# Reshaping a nanobody against a ubiquitin-like domain

The starting design is a nanobody modelled against a ubiquitin-like domain-containing protein from Eubacteriales, where it lies across a helix and the neighbouring strands. All structures and effects on binding described here come from computation, not measurement.

Target sequence: MIMVDVTVPSVGRQYNFSLEEQTPISLLIAEISEVICQKEGCRLDGDSQNLHMCSRDRQCILSGGATLSQYGIENGAQLILV

Starting nanobody: QVQLVESGGALVQPGGSLRLSCAASGFTLSSYSMRWYRQAPGKEREWVAGITAVSGYTSYEDSVKGRFTISRDDARNTVYLQMNSLKPEDTAVYYCAKINSILDPGKYAYWGQGTQVTVSS

Predicted complex (target, then binder):
């Protein structure tokens, strides 16, 4: 488990998440988007498949088939969900 | 009080099938993403499969893709893991998990007691 900050421009907010770094990023995106929608009472996108996780520090889009650990993402990482 | 009770684990031969059940109580299953994990003796607990609450998006660890299927029956407050084409390396205690996030930051996951799956000839 690592603690990360996820900025979600479409909502205009930043969230702290505790994420398992060894699970596929595509599953993390799907889980995170549902949690955010529940909390905010809003929609990010109609389908989690259309969302991308980006690393602010690495300035790249993270592959949904990979894991955070494969990108070397650690506690305190700054991520963007778009 | 959140409780998860796994069942359906057994001893089976290689190539066999099992269906695991996870009975949830103390929360409304339909609001939460659920996962299966497993732990072999002397190993760390590892993620196996996940299913989201709203969209029903499913994902699997590479070694079980095409063999295992996660599903949910929200009316019965139950999650399932259908395991086909079982292999000796699938031998483990299988755990159902409710994964928490920013809604419950003091606890990352709620776990069941586990059910033993043994695949051997």
């Amino acid at each position: 488990m690592i603690m990360v900050d996820v900025t979600v421009p479409s909502v205009g907010r930043q969230y702290n998440f505790s994420l398992e770094e060894q699970t596929p990023i595509s599953l993390l995106i799907a889980e995170i988007s549902e949690v955010i929608c529940q909390k905010e009472g809003c929609r990010l996108d109609g389908d989690s498949q259309n969302l991308h996780m980006c690393s602010r520090d690495r300035q790249c889009i993270l592959s949904g088939g990979a894991t955070l650990s494969q990108y070397g993402i650690e506690n305190g990482a700054q991520l963007i969900l778009v | 009080q959140v409780q998860l009770v796994e069942s359906g684990g057994a001893l089976v031969q290689p190539g066999g099938s099992l269906r695991l059940s996870c009975a949830a109580s103390g929360f409304t299953l339909s609001s939460y993403s659920m996962r299966w994990y497993r732990q072999a003796p002397g190993k760390e607990r590892e993620w196996v499969a996940g299913i989201t609450a709203v969209s029903g998006y499913t994902s699997y660890e590479d070694s079980v893709k095409g063999r295992f299927t996660i599903s949910r029956d929200d009316a019965r407050n139950t999650v399932y893991l259908q395991m086909n084409s079982l292999k000796p390396e699938d031998t483990a205690v299988y755990y159902c998990a409710k994964i928490n996030s920013i809604l419950d930051p003091g606890k990352y996951a709620y776990w069941g007691q586990g059910t033993q799956v043994t695949v051997s000839s």

Numbering is sequential along each chain and follows no antibody scheme. In CDR1, Arg35 forms salt bridges with target Glu20 and Glu31, while framework Tyr37 hydrogen-bonds to target Glu20 and framework Trp47 covers target Thr23, Pro24 and Leu27. CDR2 follows the target's helix from Ser26 to Glu34, and CDR3 meets the hydrophobic target residues Phe17 and Val35. Each step modifies the incumbent, the best design so far, and is judged against it.

## 1. Position 102

Tryptophan in place of Ile102 is predicted to be advantageous. The larger CDR3 side chain keeps isoleucine's contacts with target Phe17 and Val35 and also reaches Lys39, plausibly burying more nonpolar surface between strand and helix. Binder Leu103 gains contact with target Asn16. This design becomes the incumbent.

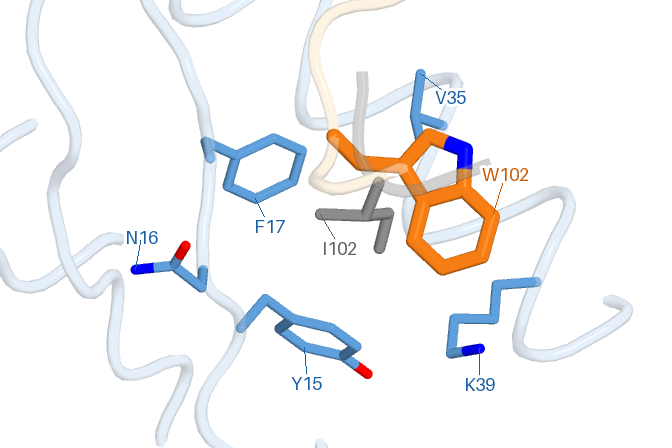
Tryptophan (orange) in place of Ile102 (gray), with target residues including Phe17, Val35 and Lys39 in blue. The close-ups each come from a single predicted structure, whose polar contacts are dashed; the discussion ignores those that don't recur across predictions.

## 2. Position 54

Arginine in place of Val54 is expected to reduce affinity. This CDR2 position keeps its backbone hydrogen bond to target Glu34 but no longer packs against it. No salt bridge forms in compensation, which may explain the loss. Valine stays.

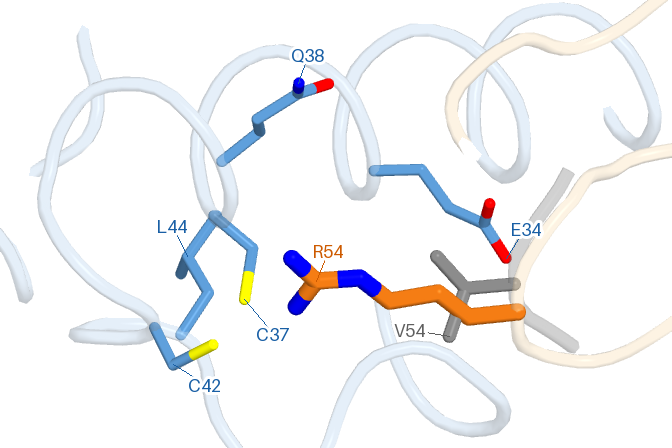
Arginine in place of Val54, near target Glu34, Cys37 and Gln38.

## 3. Positions 33, 102 and 103

Together, asparagine in place of Ser33, phenylalanine in place of Trp102 and tyrosine in place of Leu103 are predicted to boost binding. In CDR1, Asn33 still touches target Glu31, adding a hydrogen bond to its backbone and contact with Glu34. Phe102 keeps tryptophan's partners and adds target Tyr15. Tyr103 retains contact with target Met3 and a backbone hydrogen bond with Asn16, and now meets Phe17.

A fuller aromatic cluster may outweigh the hydrogen bonds that binder Thr52 and Ala53 lose to target Glu34, though no single change can be credited. All three carry forward.

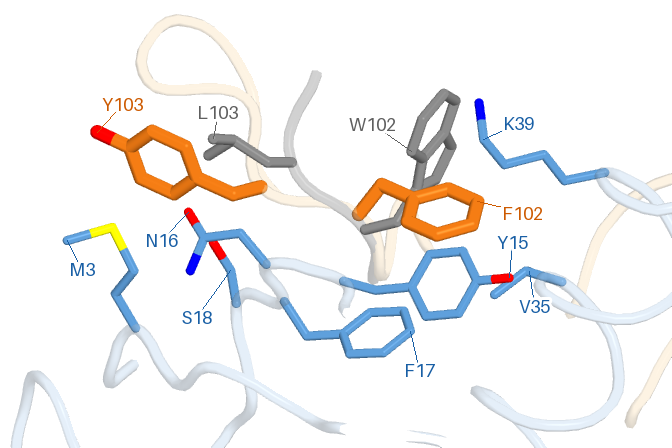
Phenylalanine in place of Trp102 and tyrosine in place of Leu103, with target Met3, Tyr15, Asn16 and Phe17.

## 4. Position 54

On the new incumbent, arginine in place of Val54 is predicted to be tolerated, without a clear gain. It trades the backbone hydrogen bond to target Glu34 for a salt bridge, but sits near the positive charge of target Arg43. These effects may cancel, and the change is not kept.

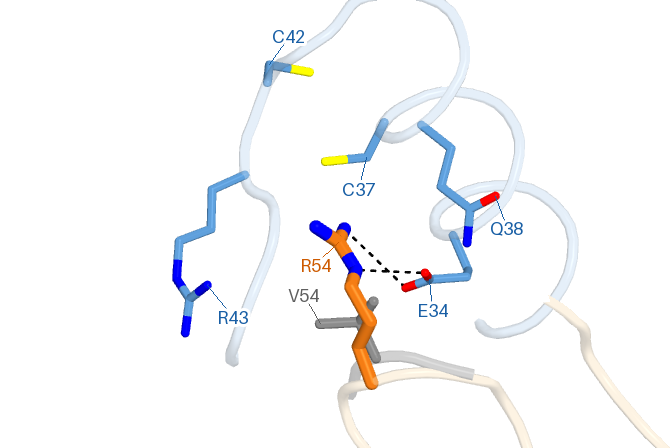
Arginine in place of Val54, with target Glu34 and Arg43.

## 5. Positions 52, 102 and 103

Asparagine in place of Thr52, leucine in place of Phe102 and phenylalanine in place of Tyr103 are predicted to be severely damaging. In the incumbent, Thr52 rests on target Ala30 and Glu31, and both CDR3 rings touch target Phe17. The variant cannot be placed reliably, so contacts cannot identify the cause. The incumbent stands.

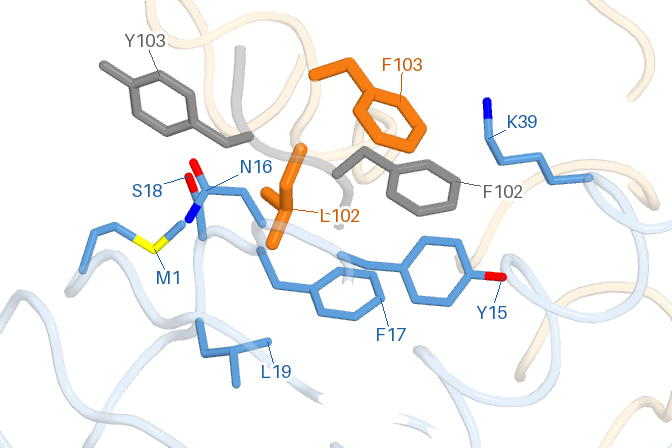
Leucine in place of Phe102 and phenylalanine in place of Tyr103, overlaid on the incumbent's pose near target Tyr15 and Phe17.

## 6. Positions 33, 35 and 57

With proline in place of Asn33, glycine in place of Arg35 and arginine in place of Tyr57, binding is predicted to diminish sharply. No trustworthy pose emerges. Glycine cannot supply the salt bridges to target Glu20 and Glu31, nor proline the hydrogen bond to Glu31, and the ring lying on the target helix is gone. Any of these could matter, and none is adopted.

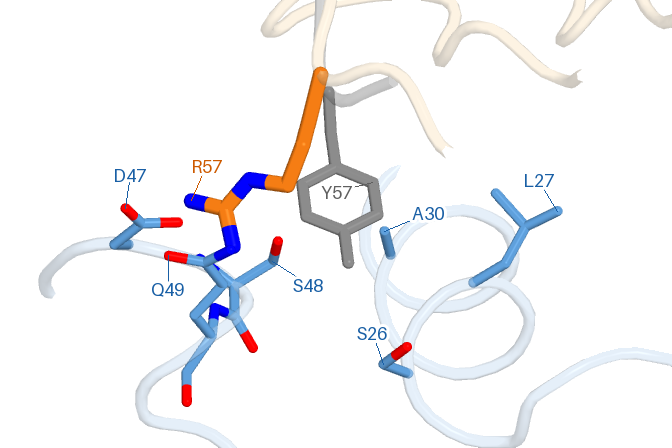
Arginine in place of Tyr57, superimposed on the incumbent's pose beside target Ser26, Leu27 and Ala30.

## 7. Positions 102 and 103

Isoleucine in place of Phe102 and leucine in place of Tyr103, the starting pair, are expected to reduce affinity greatly. Ile102 loses target Lys39, while Leu103 shifts onto that lysine, abandoning target Met3, Phe17 and the backbone bond with Asn16. Binder Asn33 is still present, so the aromatic pair appears important in its own right and is retained.

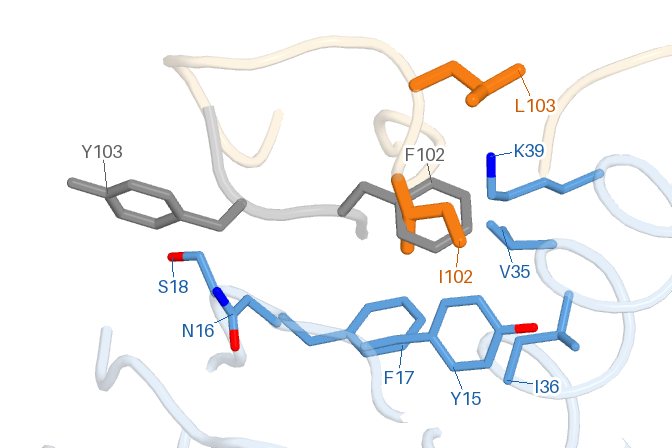
Isoleucine in place of Phe102 and leucine in place of Tyr103, with target Asn16, Phe17 and Lys39.

## 8. Position 57

Alanine in place of Tyr57 is predicted to be highly damaging. The CDR2 tyrosine hydrogen-bonds to target Ser26 and lies against Leu27, Ala30 and Gln49, a surface no methyl group could span. The variant has no dependable pose, but this single change suggests that Tyr57 is an anchor. It stays.

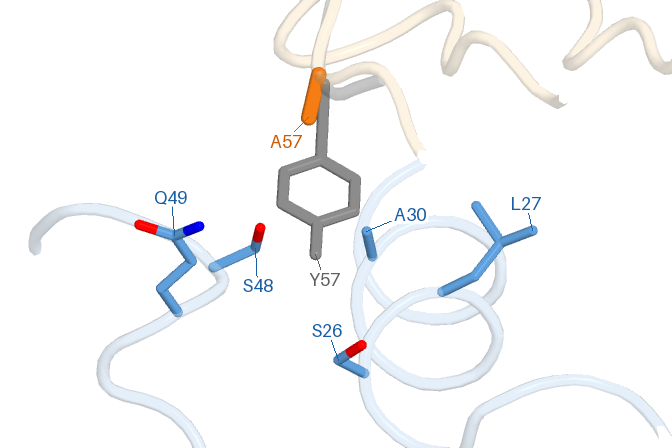
Alanine in place of Tyr57, laid onto the incumbent's pose near target Ser26, Leu27, Ala30 and Gln49.

## 9. Positions 35 and 101

Combining asparagine in place of Arg35 with tryptophan in place of Ser101 is predicted to diminish binding greatly. The modelled placement is too uncertain to show new contacts. Neutral asparagine cannot replace the salt bridges, and tryptophan may crowd the spot where Ser101 touches target Phe17 and pairs with the backbone of Ser18. Both are discarded.

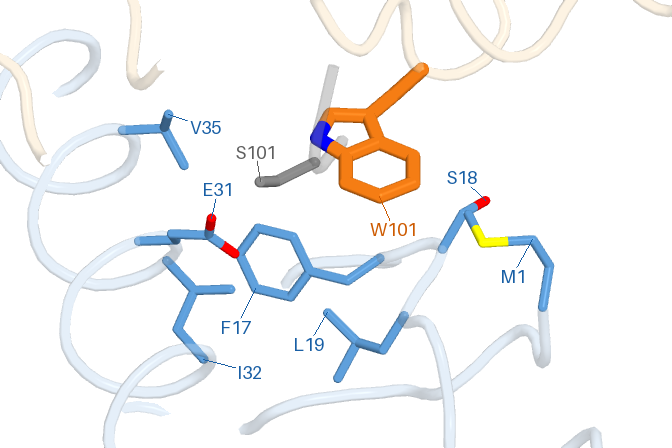
Tryptophan in place of Ser101, overlaid on the incumbent's pose among target Phe17, Ser18 and Val35.

## 10. Positions 102, 103 and 108

Isoleucine in place of Phe102, leucine in place of Tyr103 and phenylalanine in place of Tyr108 are expected to reduce affinity steeply. Ile102 loses target Tyr15 and Lys39, Leu103 again leaves the target strand for Lys39, and Phe108 exchanges target Ser18 for Glu20. Step 7 suggests that the first two changes suffice to explain this. The incumbent remains.

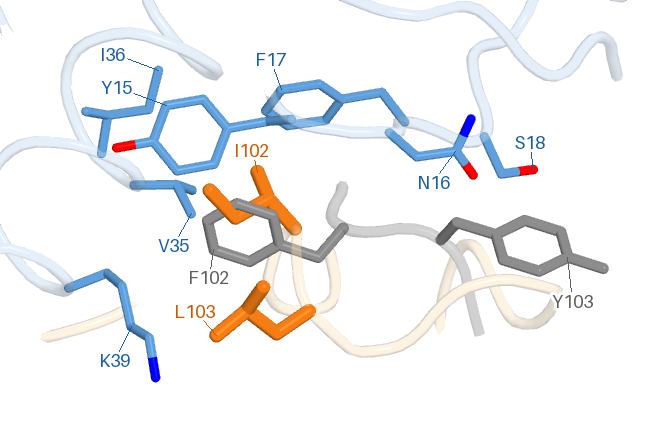
Isoleucine in place of Phe102 and leucine in place of Tyr103, beside target Tyr15, Phe17 and Lys39.

## 11. Position 108

Alone, phenylalanine in place of Tyr108 is predicted to be tolerated. The CDR3 ring keeps target Ser18 and loses Met1, so the hydroxyl seems to contribute little. With no clear gain, the incumbent keeps tyrosine.

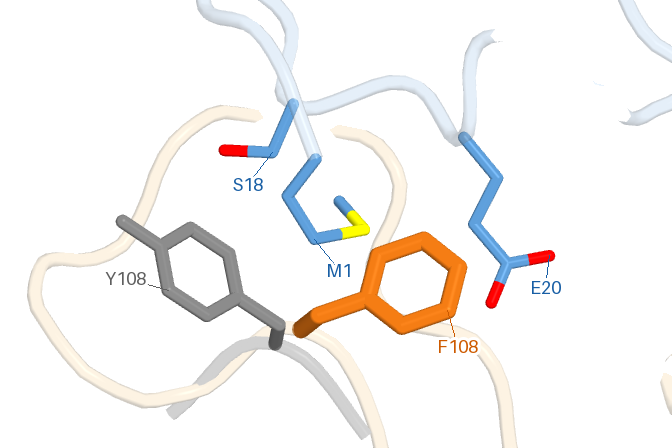
Phenylalanine in place of Tyr108, with target Met1, Ser18 and Glu20.

## 12. Positions 57 and 101

Glutamine in place of Tyr57 plus valine in place of Ser101 is predicted to be very damaging. Gln57 keeps target Ala30 and hydrogen-bonds to Ser48, but gives up Ser26, Leu27 and Gln49. Val101 preserves serine's contacts and adds target Val35, although binder Tyr103 loses target Phe17. Given step 8, the missing ring is the likelier cause. Neither change is kept.

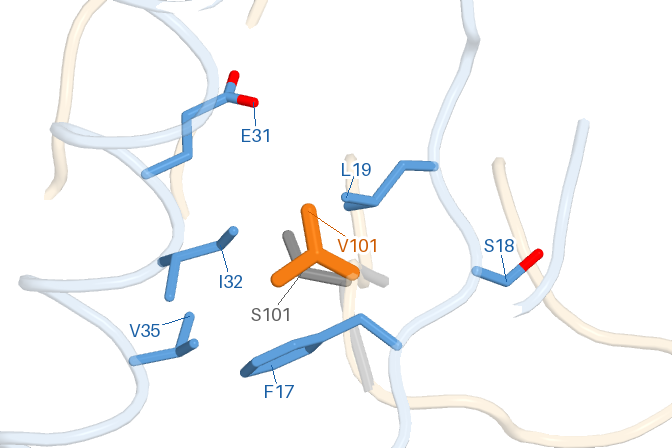
Valine in place of Ser101, near target Phe17, Ser18 and Val35.

## 13. Positions 54 and 105

Arginine in place of Val54, together with serine in place of Pro105, is expected to enhance affinity. Arg54 again swaps a backbone hydrogen bond for a salt bridge with target Glu34, and binder Tyr108 gains target Glu20. Neither proline nor serine at 105 touches the target steadily.

Because arginine alone is neutral in step 4, serine seems to make the difference, perhaps by letting CDR3 settle differently, though the contacts do not establish how. Both changes enter the incumbent.

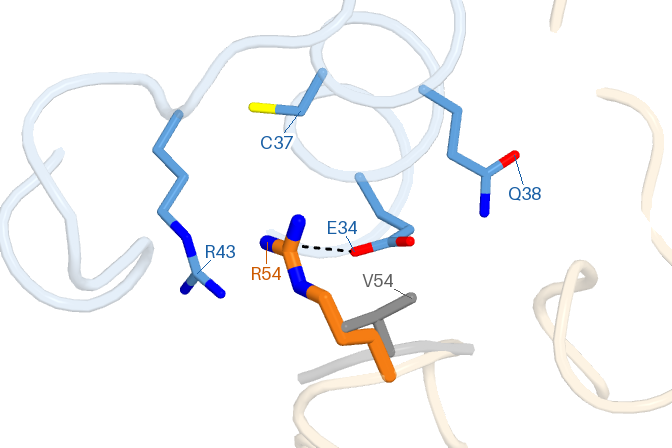
Arginine in place of Val54, beside target Glu34, Gln38 and Arg43.

## 14. Positions 101 and 102

Lysine in place of Ser101 and isoleucine in place of Phe102 are predicted to diminish binding severely. Lys101 leaves target Phe17 and Ser18 for Val35 and a hydrogen bond to Gln38, while Ile102 loses target Lys39. The backbone bonds to target Ser18 and Asn16 both vanish, suggesting that CDR3 peels off the strand. The incumbent holds.

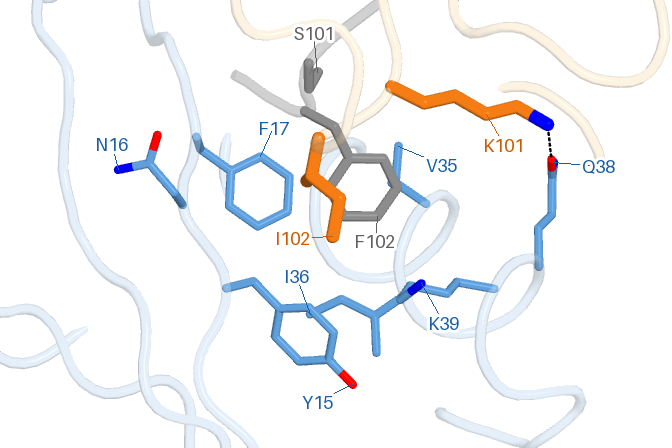
Lysine in place of Ser101 and isoleucine in place of Phe102, with target Phe17, Val35 and Gln38.

## 15. Position 59

Proline in place of Ser59 is expected to reduce affinity greatly, and is dropped. It still touches target Leu27, but binder Tyr57 loses that residue and binder Arg35 stops packing against target Thr23. These modest shifts hardly explain so large an effect; proline's rigid backbone may distort this end of CDR2.

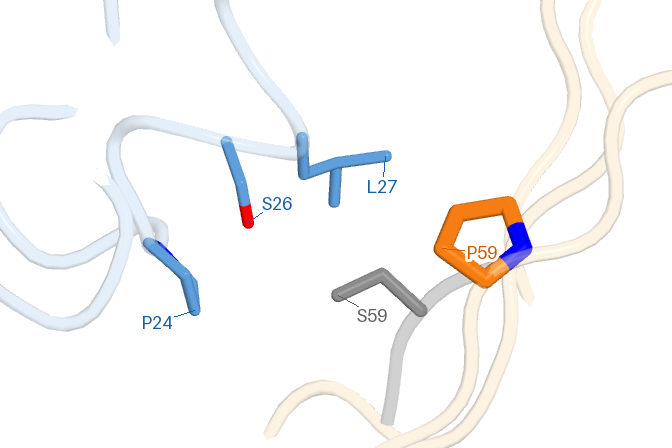
Proline in place of Ser59, near target Pro24, Ser26 and Leu27.

## 16. Positions 102 and 103

Proline in place of Phe102 with leucine in place of Tyr103 is predicted to be strongly damaging. Pro102 reaches only target Phe17 and Val35, and Leu103 has no lasting contact. Binder Ser101 also loses its backbone bond to target Ser18, so the strand pairing appears to unravel. The aromatic pair stays.

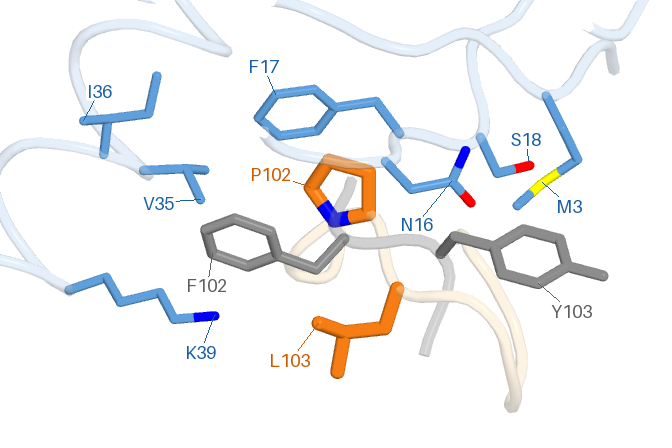
Proline in place of Phe102 and leucine in place of Tyr103, with target Asn16, Phe17, Ser18 and Val35.

## 17. Position 54

Glutamine in place of Arg54 is predicted to be tolerated, leaving binding about level. The salt bridge to target Glu34 disappears, but binder Gln54 and Ser55 gain hydrogen bonds to that glutamate, which may compensate. The charge seems dispensable, although the incumbent keeps arginine.

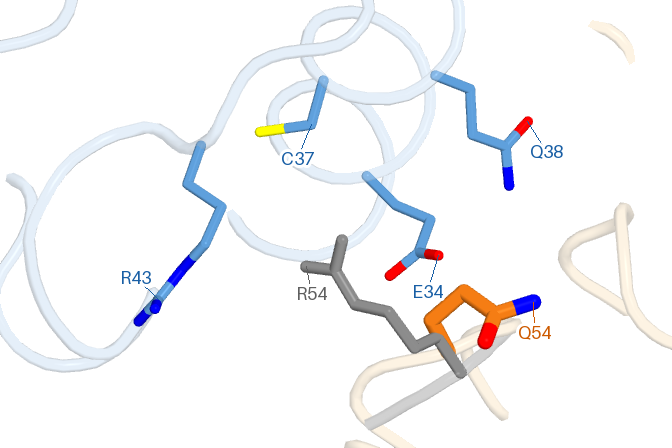
Glutamine in place of Arg54, beside target Glu34 and Gln38.

## 18. Positions 52 and 102

Tyrosine in place of Thr52 and leucine in place of Phe102 are expected to reduce affinity drastically. Without a reliable pose, explanations are tentative: tyrosine may be too bulky against target Ala30 and Glu31, and leucine may cover the patch around target Phe17 less well. Neither is adopted.

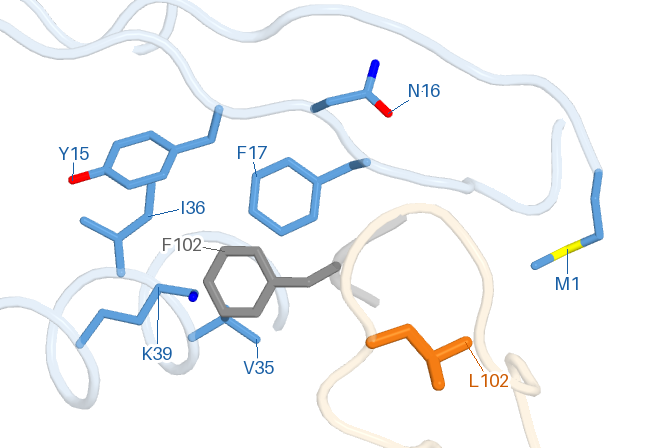
Leucine in place of Phe102, superimposed on the incumbent's pose near target Tyr15, Phe17 and Val35.

## The final design

The best design is the incumbent from step 13. It differs from the start by Asn33, Arg54, Phe102, Tyr103 and Ser105, has a confidently modelled interface, and is predicted to bind far better.

Final nanobody: QVQLVESGGALVQPGGSLRLSCAASGFTLSSYNMRWYRQAPGKEREWVAGITARSGYTSYEDSVKGRFTISRDDARNTVYLQMNSLKPEDTAVYYCAKINSFYDSGKYAYWGQGTQVTVSS

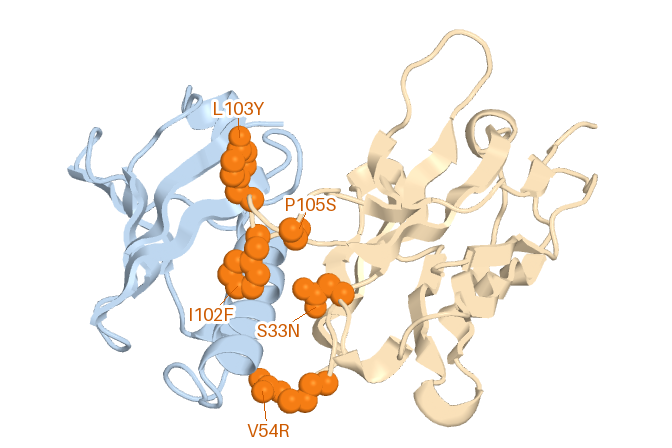
The final complex, with the target pale blue, the binder pale orange and side chains that differ from the start as orange spheres.

## What this target wants from a binder

The predictions favor aromatic side chains at binder positions 102 and 103, covering target Met3, Tyr15, Phe17, Val35 and Lys39. They also favor a CDR3 backbone paired with target Asn16 and Ser18, with serine at 101 and, apparently, at 105. Along the target helix, binder Tyr57 has the clearest support. Binder Arg35 suits target Glu20 and Glu31, and Asn33 and Thr52 of the binder fit beside it, although none of these three is tested alone.

Binder position 54 accepts valine, arginine or glutamine depending on context, and 108 accepts tyrosine or phenylalanine. The predictions disfavor aliphatic pairs at 102 and 103, loss of the ring at 57 and proline at 59. Less certainly, they argue against removing the charge at 35 or enlarging 52 or 101.